# Mutating a minibinder against a Thermoproteaceae thioesterase

The target is a thioesterase superfamily protein from the archaeal family Thermoproteaceae, possibly one domain of a longer chain. The binder is a helical miniprotein of 79 residues.

Target sequence: MGVIYFARYFVYADEAITSFMKERDIDIVKLEKEGIYFAVASAHCDYEKPIKYSDNCLVKVQVSRIGNTSVTFNFEIMANNEVVANGYIVYVLIDKEGKKKQLPGEIRKSLVKS

Starting binder: SIVEKLKKRAKKLAEIIKKAGPDKLDPRQGIQFIVTIDNLFEYDPELAKKYFKSVKGILQKNSSKMLKKFAKELDEILN

Folding the sequences together gives this model.
């Protein structure tokens, strides 16, 4: 069927990371209005089983690295009480011209908060 | 319904992609579109092909290797 494994896992992980950040008062939509964009620099996914659009998935997210202009999130995707994928996504902060920007101190502090 | 939500999302993302063009498109939105079209293909193959065709050139010219790879894979699935 129309299954693109990594693309699906990426969307699930990206959505979970967005929610993780929002729970820590990092609102991507608000930041974009301020000229701060989270661009995907790289992503990696090891996957075991396909998932379908209708499957219920649980995504666990954790911050694994905070760089000067970047943040890396690890993720683990579970479906049917099984780990179906794991990996990481690296985001780089950029302005509207695509130039790298330092993580503001408040964003850095929010990312390390449990 | 699932089909109507997929059609609405596909239309909205296609408009965003066309407005942005290959150089300014956020690869995340391109990938979201690709997954949306893959899902829509299960329910309305002709509409999925139509939306993909309308933006395929933009997706394939984006600087993101990941987006280009997924666009190629979707093209193979749809054809």
């Amino acid at each position: 069927m129309g299954v693109i494994y990594f693309a699906r896992y990426f969307v699930y992980a990206d959505e979970a990371i967005t929610s993780f950040m929002k729970e820590r008062d990092i609102d991507i939509v608000k930041l974009e209005k301020e000229g701060i964009y989270f661009a995907v620099a790289s992503a990696h996914c090891d996957y075991e089983k396909p998932i379908k659009y209708s499957d219920n998935c649980l995504v666990k997210v954790q911050v694994s690295r905070i760089g000067n202009t970047s943040v890396t999130f690890n993720f683990e995707i579970m479906a049917n009480n099984e780990v179906v994928a794991n990996g990481y996504i690296v985001y780089v902060l950029i302005d509207k011209e695509g130039k790298k920007k330092q993580l503001p101190g408040e964003i850095r502090k929010s990312l390390v908060k449990s | 319904s699932i089909v109507e939500k997929l059609k609405k999302r596909a239309k909205k993302l296609a408009e965003i992609i066309k407005k942005a063009g290959p150089d300014k498109l956020d690869p995340r939105q391109g990938i979201q579109f690709i997954v949306t079209i893959d899902n829509l293909f299960e329910y309305d193959p002709e509409l999925a092909k139509k939306y993909f065709k309308s933006v395929k050139g933009i997706l394939q010219k984006n600087s993101s290797k990941m987006l280009k790879k997924f666009a190629k894979e979707l093209d193979e699935i749809l054809n």

The target's site spans helices and strands. Its helical part mixes nonpolar residues, including Val3, Ile4, Phe6, Ala7, Phe10 and Val11, with charged Arg8, Asp14 and Glu15. The strands contribute the stretch from Tyr37 to Ser42, along with Tyr91 and Ile94.

None of these binders has been made or tested; all structures and outcomes are computed. Each variant carries two binder mutations and is compared with the baseline, the best design up to that point.

## Arginine 28 to lysine, isoleucine 31 to valine

This variant is predicted to bind more weakly. In the baseline, the binder's Arg28 forms a salt bridge with target Asp14, hydrogen-bonds to the Phe38 backbone and lies against Phe10, while binder Ile31 also meets Phe10. Lysine keeps the charge but probably cannot reproduce arginine's spread of hydrogen bonds, and valine has less reach. No reliable complex emerges to confirm either explanation.

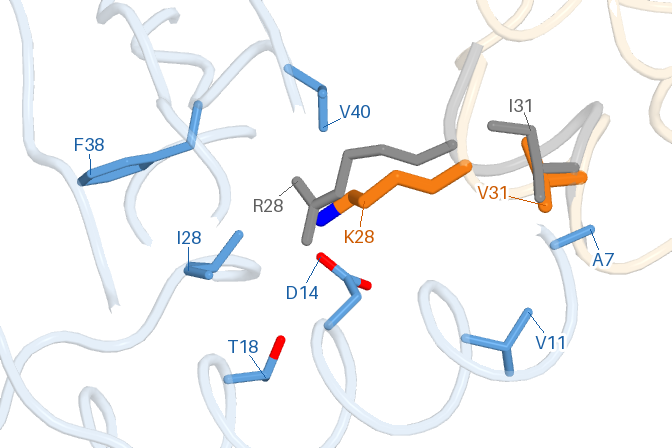
Arginine 28 to lysine and isoleucine 31 to valine near target Val11, Asp14 and Phe38, with old side chains gray, new ones orange and target residues blue. Here and below, any dashes link polar atoms that lie close in one sampled model; only those that persist from model to model count as bonds in the text.

## Leucine 6 to valine, isoleucine 34 to methionine

The pair is predicted to be damaging. The binder's Leu6 rests on target Tyr53, and its Ile34 only grazes target Ile4. Valine is shorter and less suited to a helix than leucine, which may matter, but the variant's placement is too uncertain to tell.

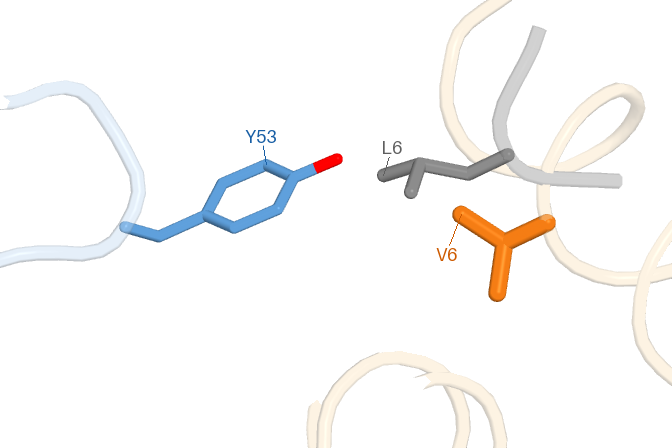
Leucine 6 to valine beside target Tyr53.

## Isoleucine 2 to leucine, isoleucine 77 to glutamate

Predicted binding hardly changes, and the baseline stays. Leucine takes over isoleucine's contact with target Tyr53. In the binder's fourth helix, Glu77 only brushes target Ile4, where isoleucine sat firmly, suggesting that this nonpolar contact is dispensable here.

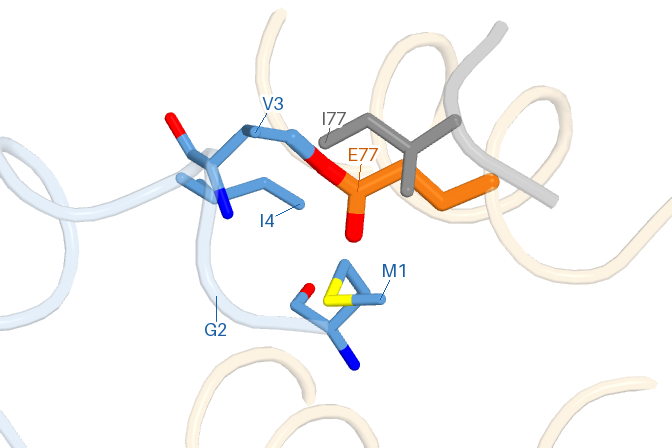
Isoleucine 77 to glutamate near target Met1, Val3 and Ile4.

## Arginine 28 to phenylalanine, valine 35 to arginine

Weaker binding is predicted, with no dependable binding geometry. Phenylalanine cannot replace Arg28's salt bridge to target Asp14. The binder's Val35 sits against target Ala7, Arg8 and Val11, so arginine there would bring a positive charge to a largely greasy patch beside another arginine. Either could be costly.

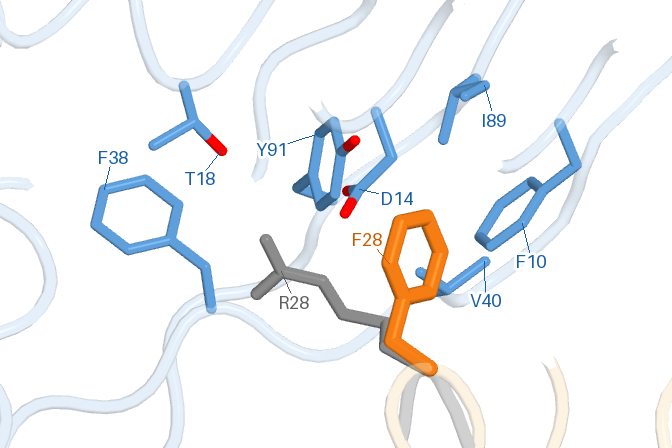
Arginine 28 to phenylalanine, laid onto the earlier pose, near target Phe10, Asp14 and Tyr91.

## Isoleucine 31 to tyrosine, aspartate 38 to leucine

These mutations are predicted to be tolerated, without displacing the baseline. Binder Tyr31 still meets target Phe10. Leu38 keeps aspartate's contact with target Ile4 but gives up the salt bridge to Arg8, so that bridge appears optional.

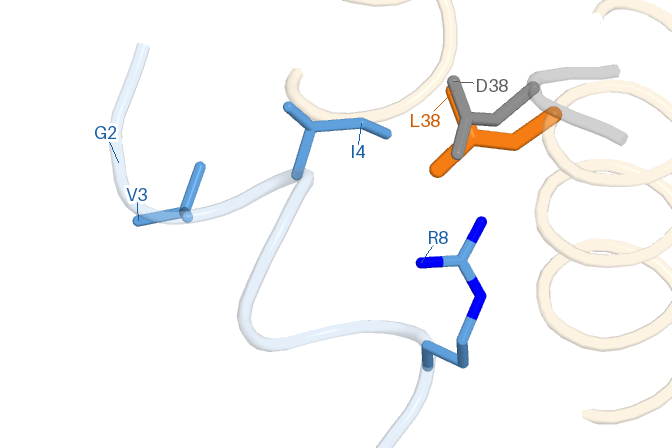
Aspartate 38 to leucine near target Ile4 and Arg8.

## Arginine 28 to tyrosine, asparagine 39 to phenylalanine

The variant is expected to bind more weakly, and its position on the target is unresolved. Tyrosine has no charge to offer target Asp14, and phenylalanine cannot make Asn39's hydrogen bond to target Arg8. Lysine, phenylalanine and tyrosine at binder position 28 all accompany setbacks, which points to a need for arginine, though each comes with another mutation.

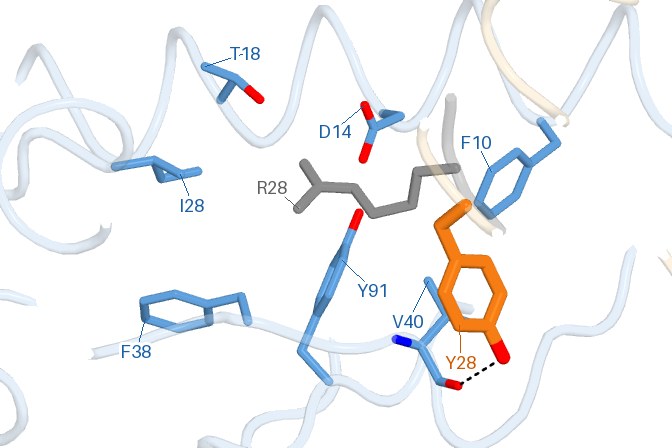
Arginine 28 to tyrosine near target Phe10, Asp14 and Phe38.

## Glutamine 32 to arginine, asparagine 39 to tryptophan

This combination is predicted to bind more tightly and becomes the baseline. Where the binder's Gln32 scarcely reached the target, Arg32 lies along Val11 and forms salt bridges with Asp14 and Glu15. Trp39 trades asparagine's hydrogen bond for broad contact with target Arg8, Ile51, Lys52 and Tyr53, and binder Glu42 now pairs with Arg8. Better charge matching and more buried surface could both contribute.

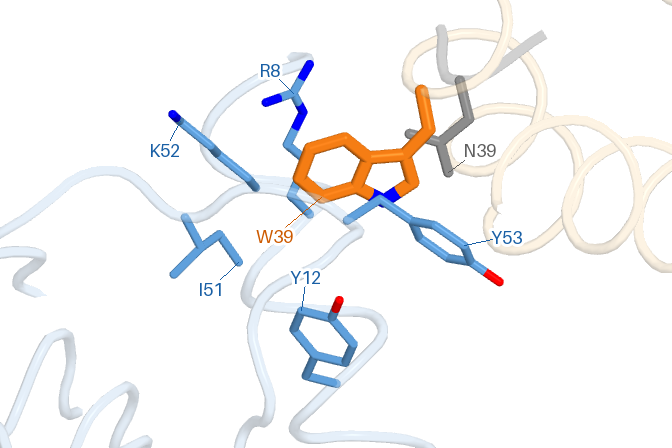
Asparagine 39 to tryptophan among target Arg8, Ile51, Lys52 and Tyr53.

## Leucine 6 to glutamate, isoleucine 77 to methionine

Here the prediction is for much weaker binding, without a trustworthy complex. Glutamate puts a charge where the binder's Leu6 meets target Tyr53, and methionine alters the contact with target Ile4. Since position 77 accepted even glutamate, position 6 is the likelier culprit, perhaps through the binder's own folding.

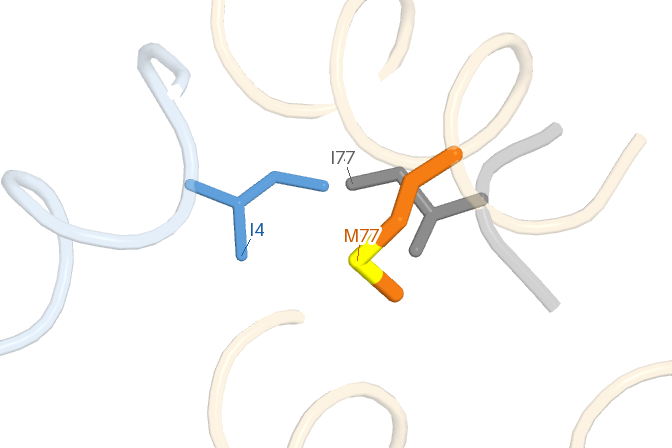
Isoleucine 77 to methionine beside target Ile4.

## Aspartate 26 to leucine, aspartate 38 to glutamate

The predicted effect is neutral, so neither mutation is kept. In a binder loop, Leu26 replaces a negative charge near target Glu32 and settles against that residue and Tyr37. Glu38 preserves the bridge to target Arg8 but leaves Ile4. Binder Arg28 gains a bridge to Glu32 while losing a hydrogen bond to target Thr18, so the changes may cancel.

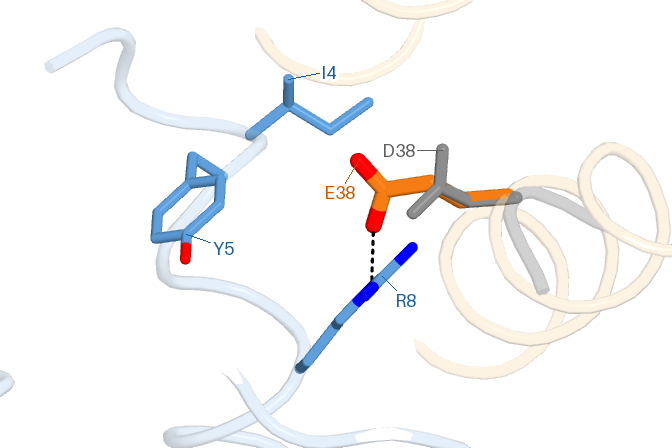
Aspartate 38 to glutamate near target Ile4, Tyr5 and Arg8.

## Arginine 32 to lysine, glutamate 42 to lysine

Together these are predicted to be damaging. Binder Lys32 holds on to target Val11 and Asp14 but loses arginine's bridge to Glu15. Lys42 turns an attraction to target Arg8 into a meeting of positive charges. Both plausibly worsen the electrostatic fit.

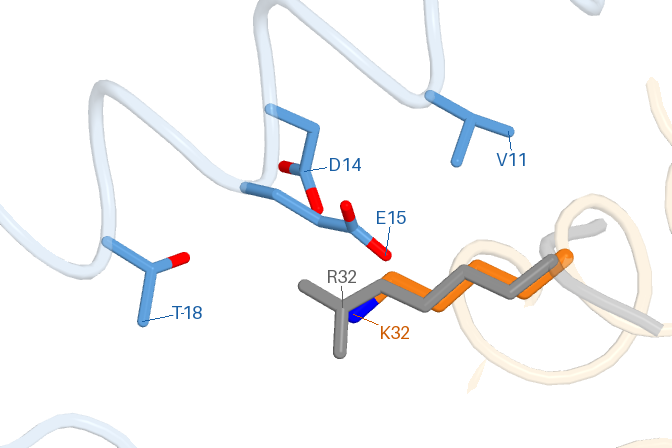
Arginine 32 to lysine near target Val11, Asp14 and Glu15.

## Valine 35 to methionine, aspartate 38 to alanine

The pair is predicted to be advantageous and is carried forward. The binder shifts on the target: Met35 reaches Val3, Phe6, Ala7 and Phe10, whereas valine touched Ala7, Arg8 and Val11. Ala38 gives up the Arg8 bridge and nestles against target Val3 and Ile4.

A long, flexible nonpolar side chain beside a small one seems to suit this hydrophobic face. The shift has costs, as binder Leu6 leaves target Tyr53 and Arg32 loses its bridge to Glu15. Binder Trp39 now lies on target Arg8, Val11 and Tyr12.

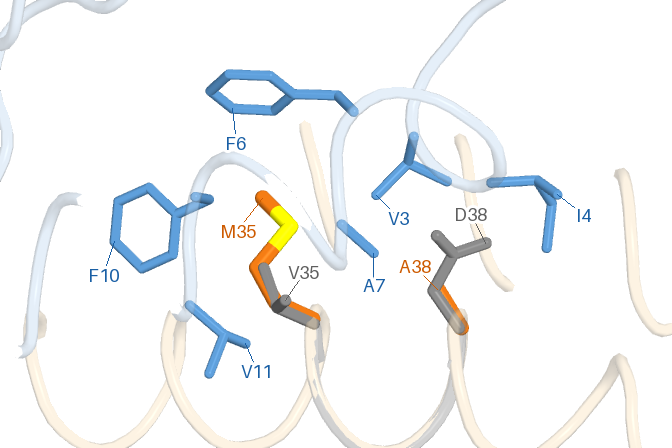
Valine 35 to methionine and aspartate 38 to alanine, with the old binder laid onto the new pose, near target Val3, Ile4, Phe6 and Phe10.

## Aspartate 26 to alanine, methionine 35 to glutamine

Predicted binding becomes far weaker, and no convincing arrangement is found. Alanine trims the binder's Asp26, which touches target Tyr37. Glutamine is close to methionine in size, but its polar amide would face target Val3, Phe6 and Phe10. That mismatch is the stronger suspect, since position 26 earlier tolerated leucine.

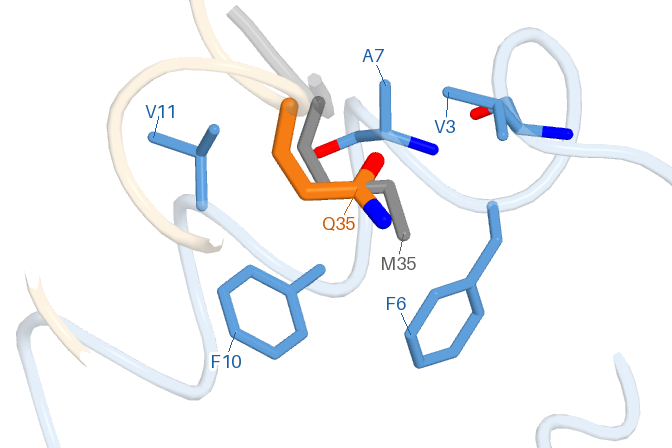
Methionine 35 to glutamine among target Val3, Phe6, Ala7 and Phe10.

## Aspartate 23 to glycine, tryptophan 39 to methionine

Binding is predicted to stay about level, leaving the baseline in place. Binder position 23 only skims target Lys96 with either residue. Met39 retains target Arg8 and Val11 and exchanges Tyr12 for Ala7 and Tyr53, so an aromatic ring seems unnecessary there.

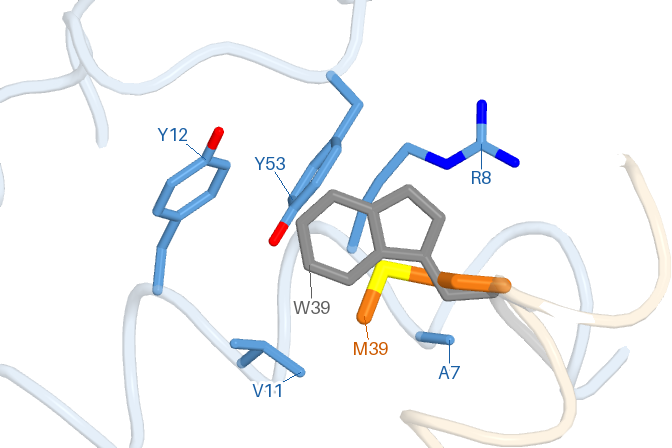
Tryptophan 39 to methionine near target Arg8, Val11, Tyr12 and Tyr53.

## Alanine 38 to valine, leucine 74 to arginine

This variant is predicted to be severely damaging, and its docking is uncertain. Branched valine may crowd target Val3 and Ile4, although larger residues were accepted at binder position 38 before the shift. Leu74 has only a glancing contact with target Val3, so arginine might instead disturb the binder's own core.

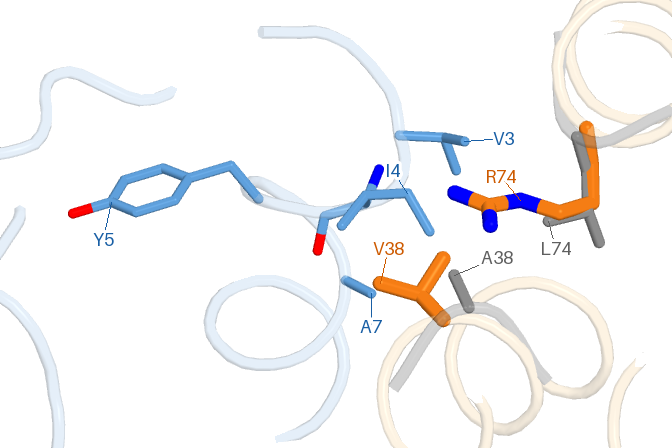
Alanine 38 to valine and leucine 74 to arginine, laid onto the earlier pose, near target Val3 and Ile4.

## Serine 64 to aspartate, isoleucine 77 to valine

Much tighter binding is predicted, making this the new baseline. The binder's loop residue Ser64 had no consistent partner, and aspartate just brushes target Ala39 and Val40. Val77 touches target Ile4 as isoleucine did, and binder Glu42 now joins it there. These modest changes do not explain so large a gain.

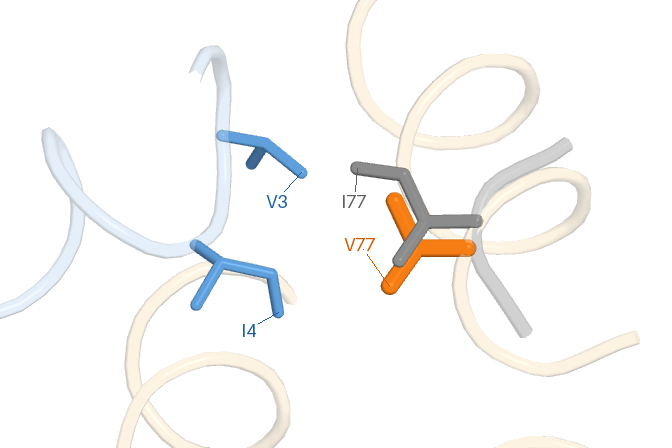
Isoleucine 77 to valine beside target Val3 and Ile4.

## Isoleucine 34 to asparagine, methionine 66 to leucine

The variant is predicted to bind far more weakly. Binder Leu66 keeps methionine's contact with target Val40 and adds Ala41, while Asn34 loses a faint contact with Val3. Elsewhere, binder Glu42, Phe70 and Glu73 release target Ile4, Phe6 and Val3, respectively. Isoleucine 34 may help brace the binder's helices against this patch.

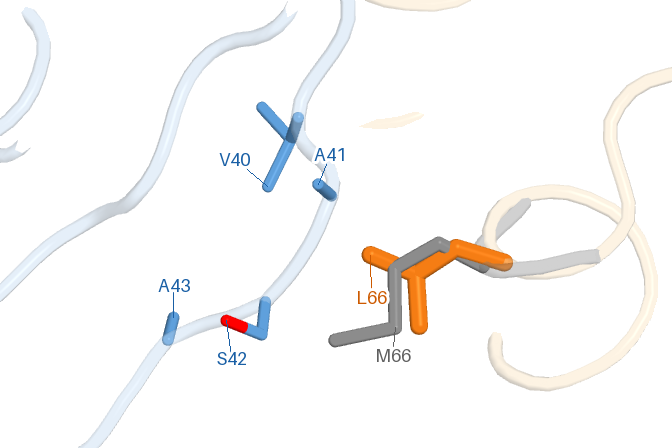
Methionine 66 to leucine near target Val40, Ala41 and Ser42.

## Glutamate 42 to glutamine, glutamate 73 to tyrosine

A steep drop in binding is predicted, with no credible placement. Glutamine removes the charge that pairs binder position 42 with target Arg8. Tyrosine puts a bulky ring where binder Glu73 meets target Val3. Either may be responsible.

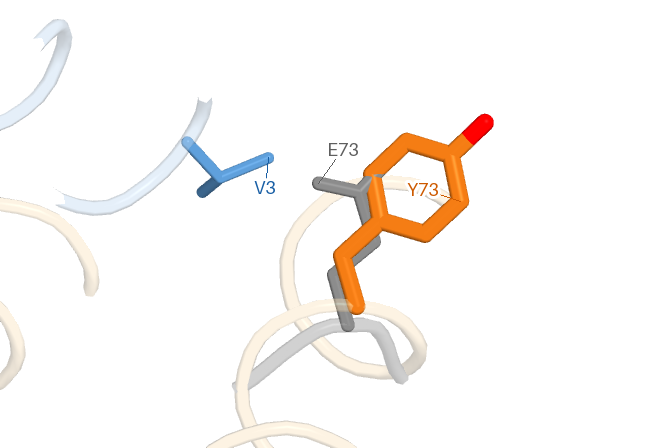
Glutamate 73 to tyrosine beside target Val3.

## Isoleucine 2 to glutamate, lysine 24 to asparagine

Both mutations together are predicted to be tolerated, but are not adopted. Binder position 2, now without a steady partner, comes lightly against target Ser54 as glutamate. Asn24 loses the backbone hydrogen bond from position 24 to target Tyr37. Binder Glu42 also lets go of target Ile4 and Arg8, so its salt bridge is apparently not essential.

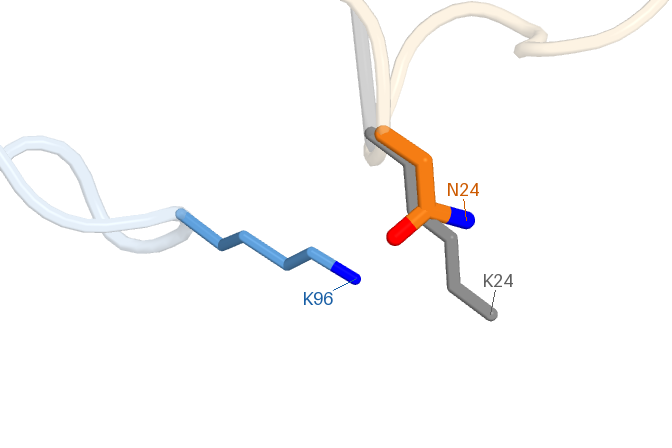
Lysine 24 to asparagine near target Lys96.

## Tryptophan 39 to tyrosine, glutamate 73 to isoleucine

Far weaker binding is predicted. Binder Tyr39 keeps tryptophan's neighbors and adds a hydrogen bond to target Tyr12, and Ile73 still touches target Val3. However, binder Arg32, Ala38 and Phe41 lose target Thr18, Val3 and Ile4, respectively, while Arg9 and Asp26 gain contacts. The local contacts do not explain the decline, though both replacements of Glu73 accompany large losses.

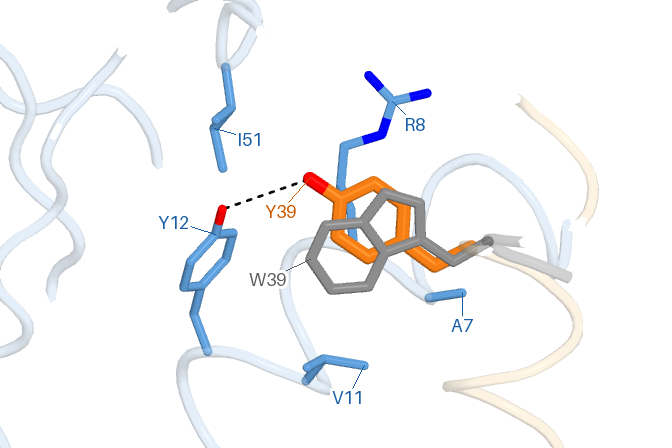
Tryptophan 39 to tyrosine near target Arg8, Val11 and Tyr12.

## What this target wants from a binder

The best design carries Arg32, Met35, Ala38, Trp39, Asp64 and Val77. It is predicted to bind much more tightly than the starting binder, with a confidently modelled interface.

Final binder: SIVEKLKKRAKKLAEIIKKAGPDKLDPRQGIRFIMTIAWLFEYDPELAKKYFKSVKGILQKNSDKMLKKFAKELDEVLN

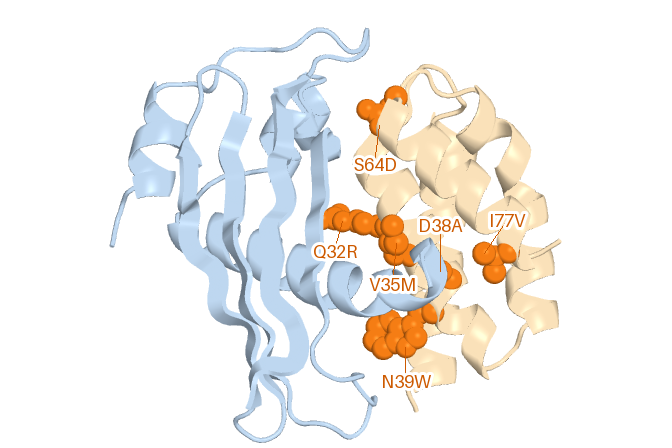
The final complex, with the target pale blue, the binder pale orange and side chains that differ from the start as orange spheres.

The predictions favor a second helix that serves both polar and greasy parts of the site. Binder Arg28 and Arg32 pair with target Asp14 and hydrogen-bond to Thr18. Nonpolar Ile31, Met35 and small Ala38 cover the face formed by target Val3, Ile4, Phe6, Ala7 and Phe10. Position 39 suits tryptophan or methionine against target Arg8 and Val11, with binder Glu42 nearby to complement Arg8.

From the fourth helix, binder Met66, Phe70, Glu73 and Val77 meet target Val40, Phe6, Val3 and Ile4, respectively. Asp64 and Val77 are favored as a pair, for reasons that remain unclear.

The predictions argue against replacing binder Arg28, putting polar or charged residues at 35, or placing a positive charge at 42. They also counsel keeping Leu6, Ile34, Glu73 and Leu74, despite their limited contact with the target. Because the mutations all come in pairs, each single-position preference remains an inference.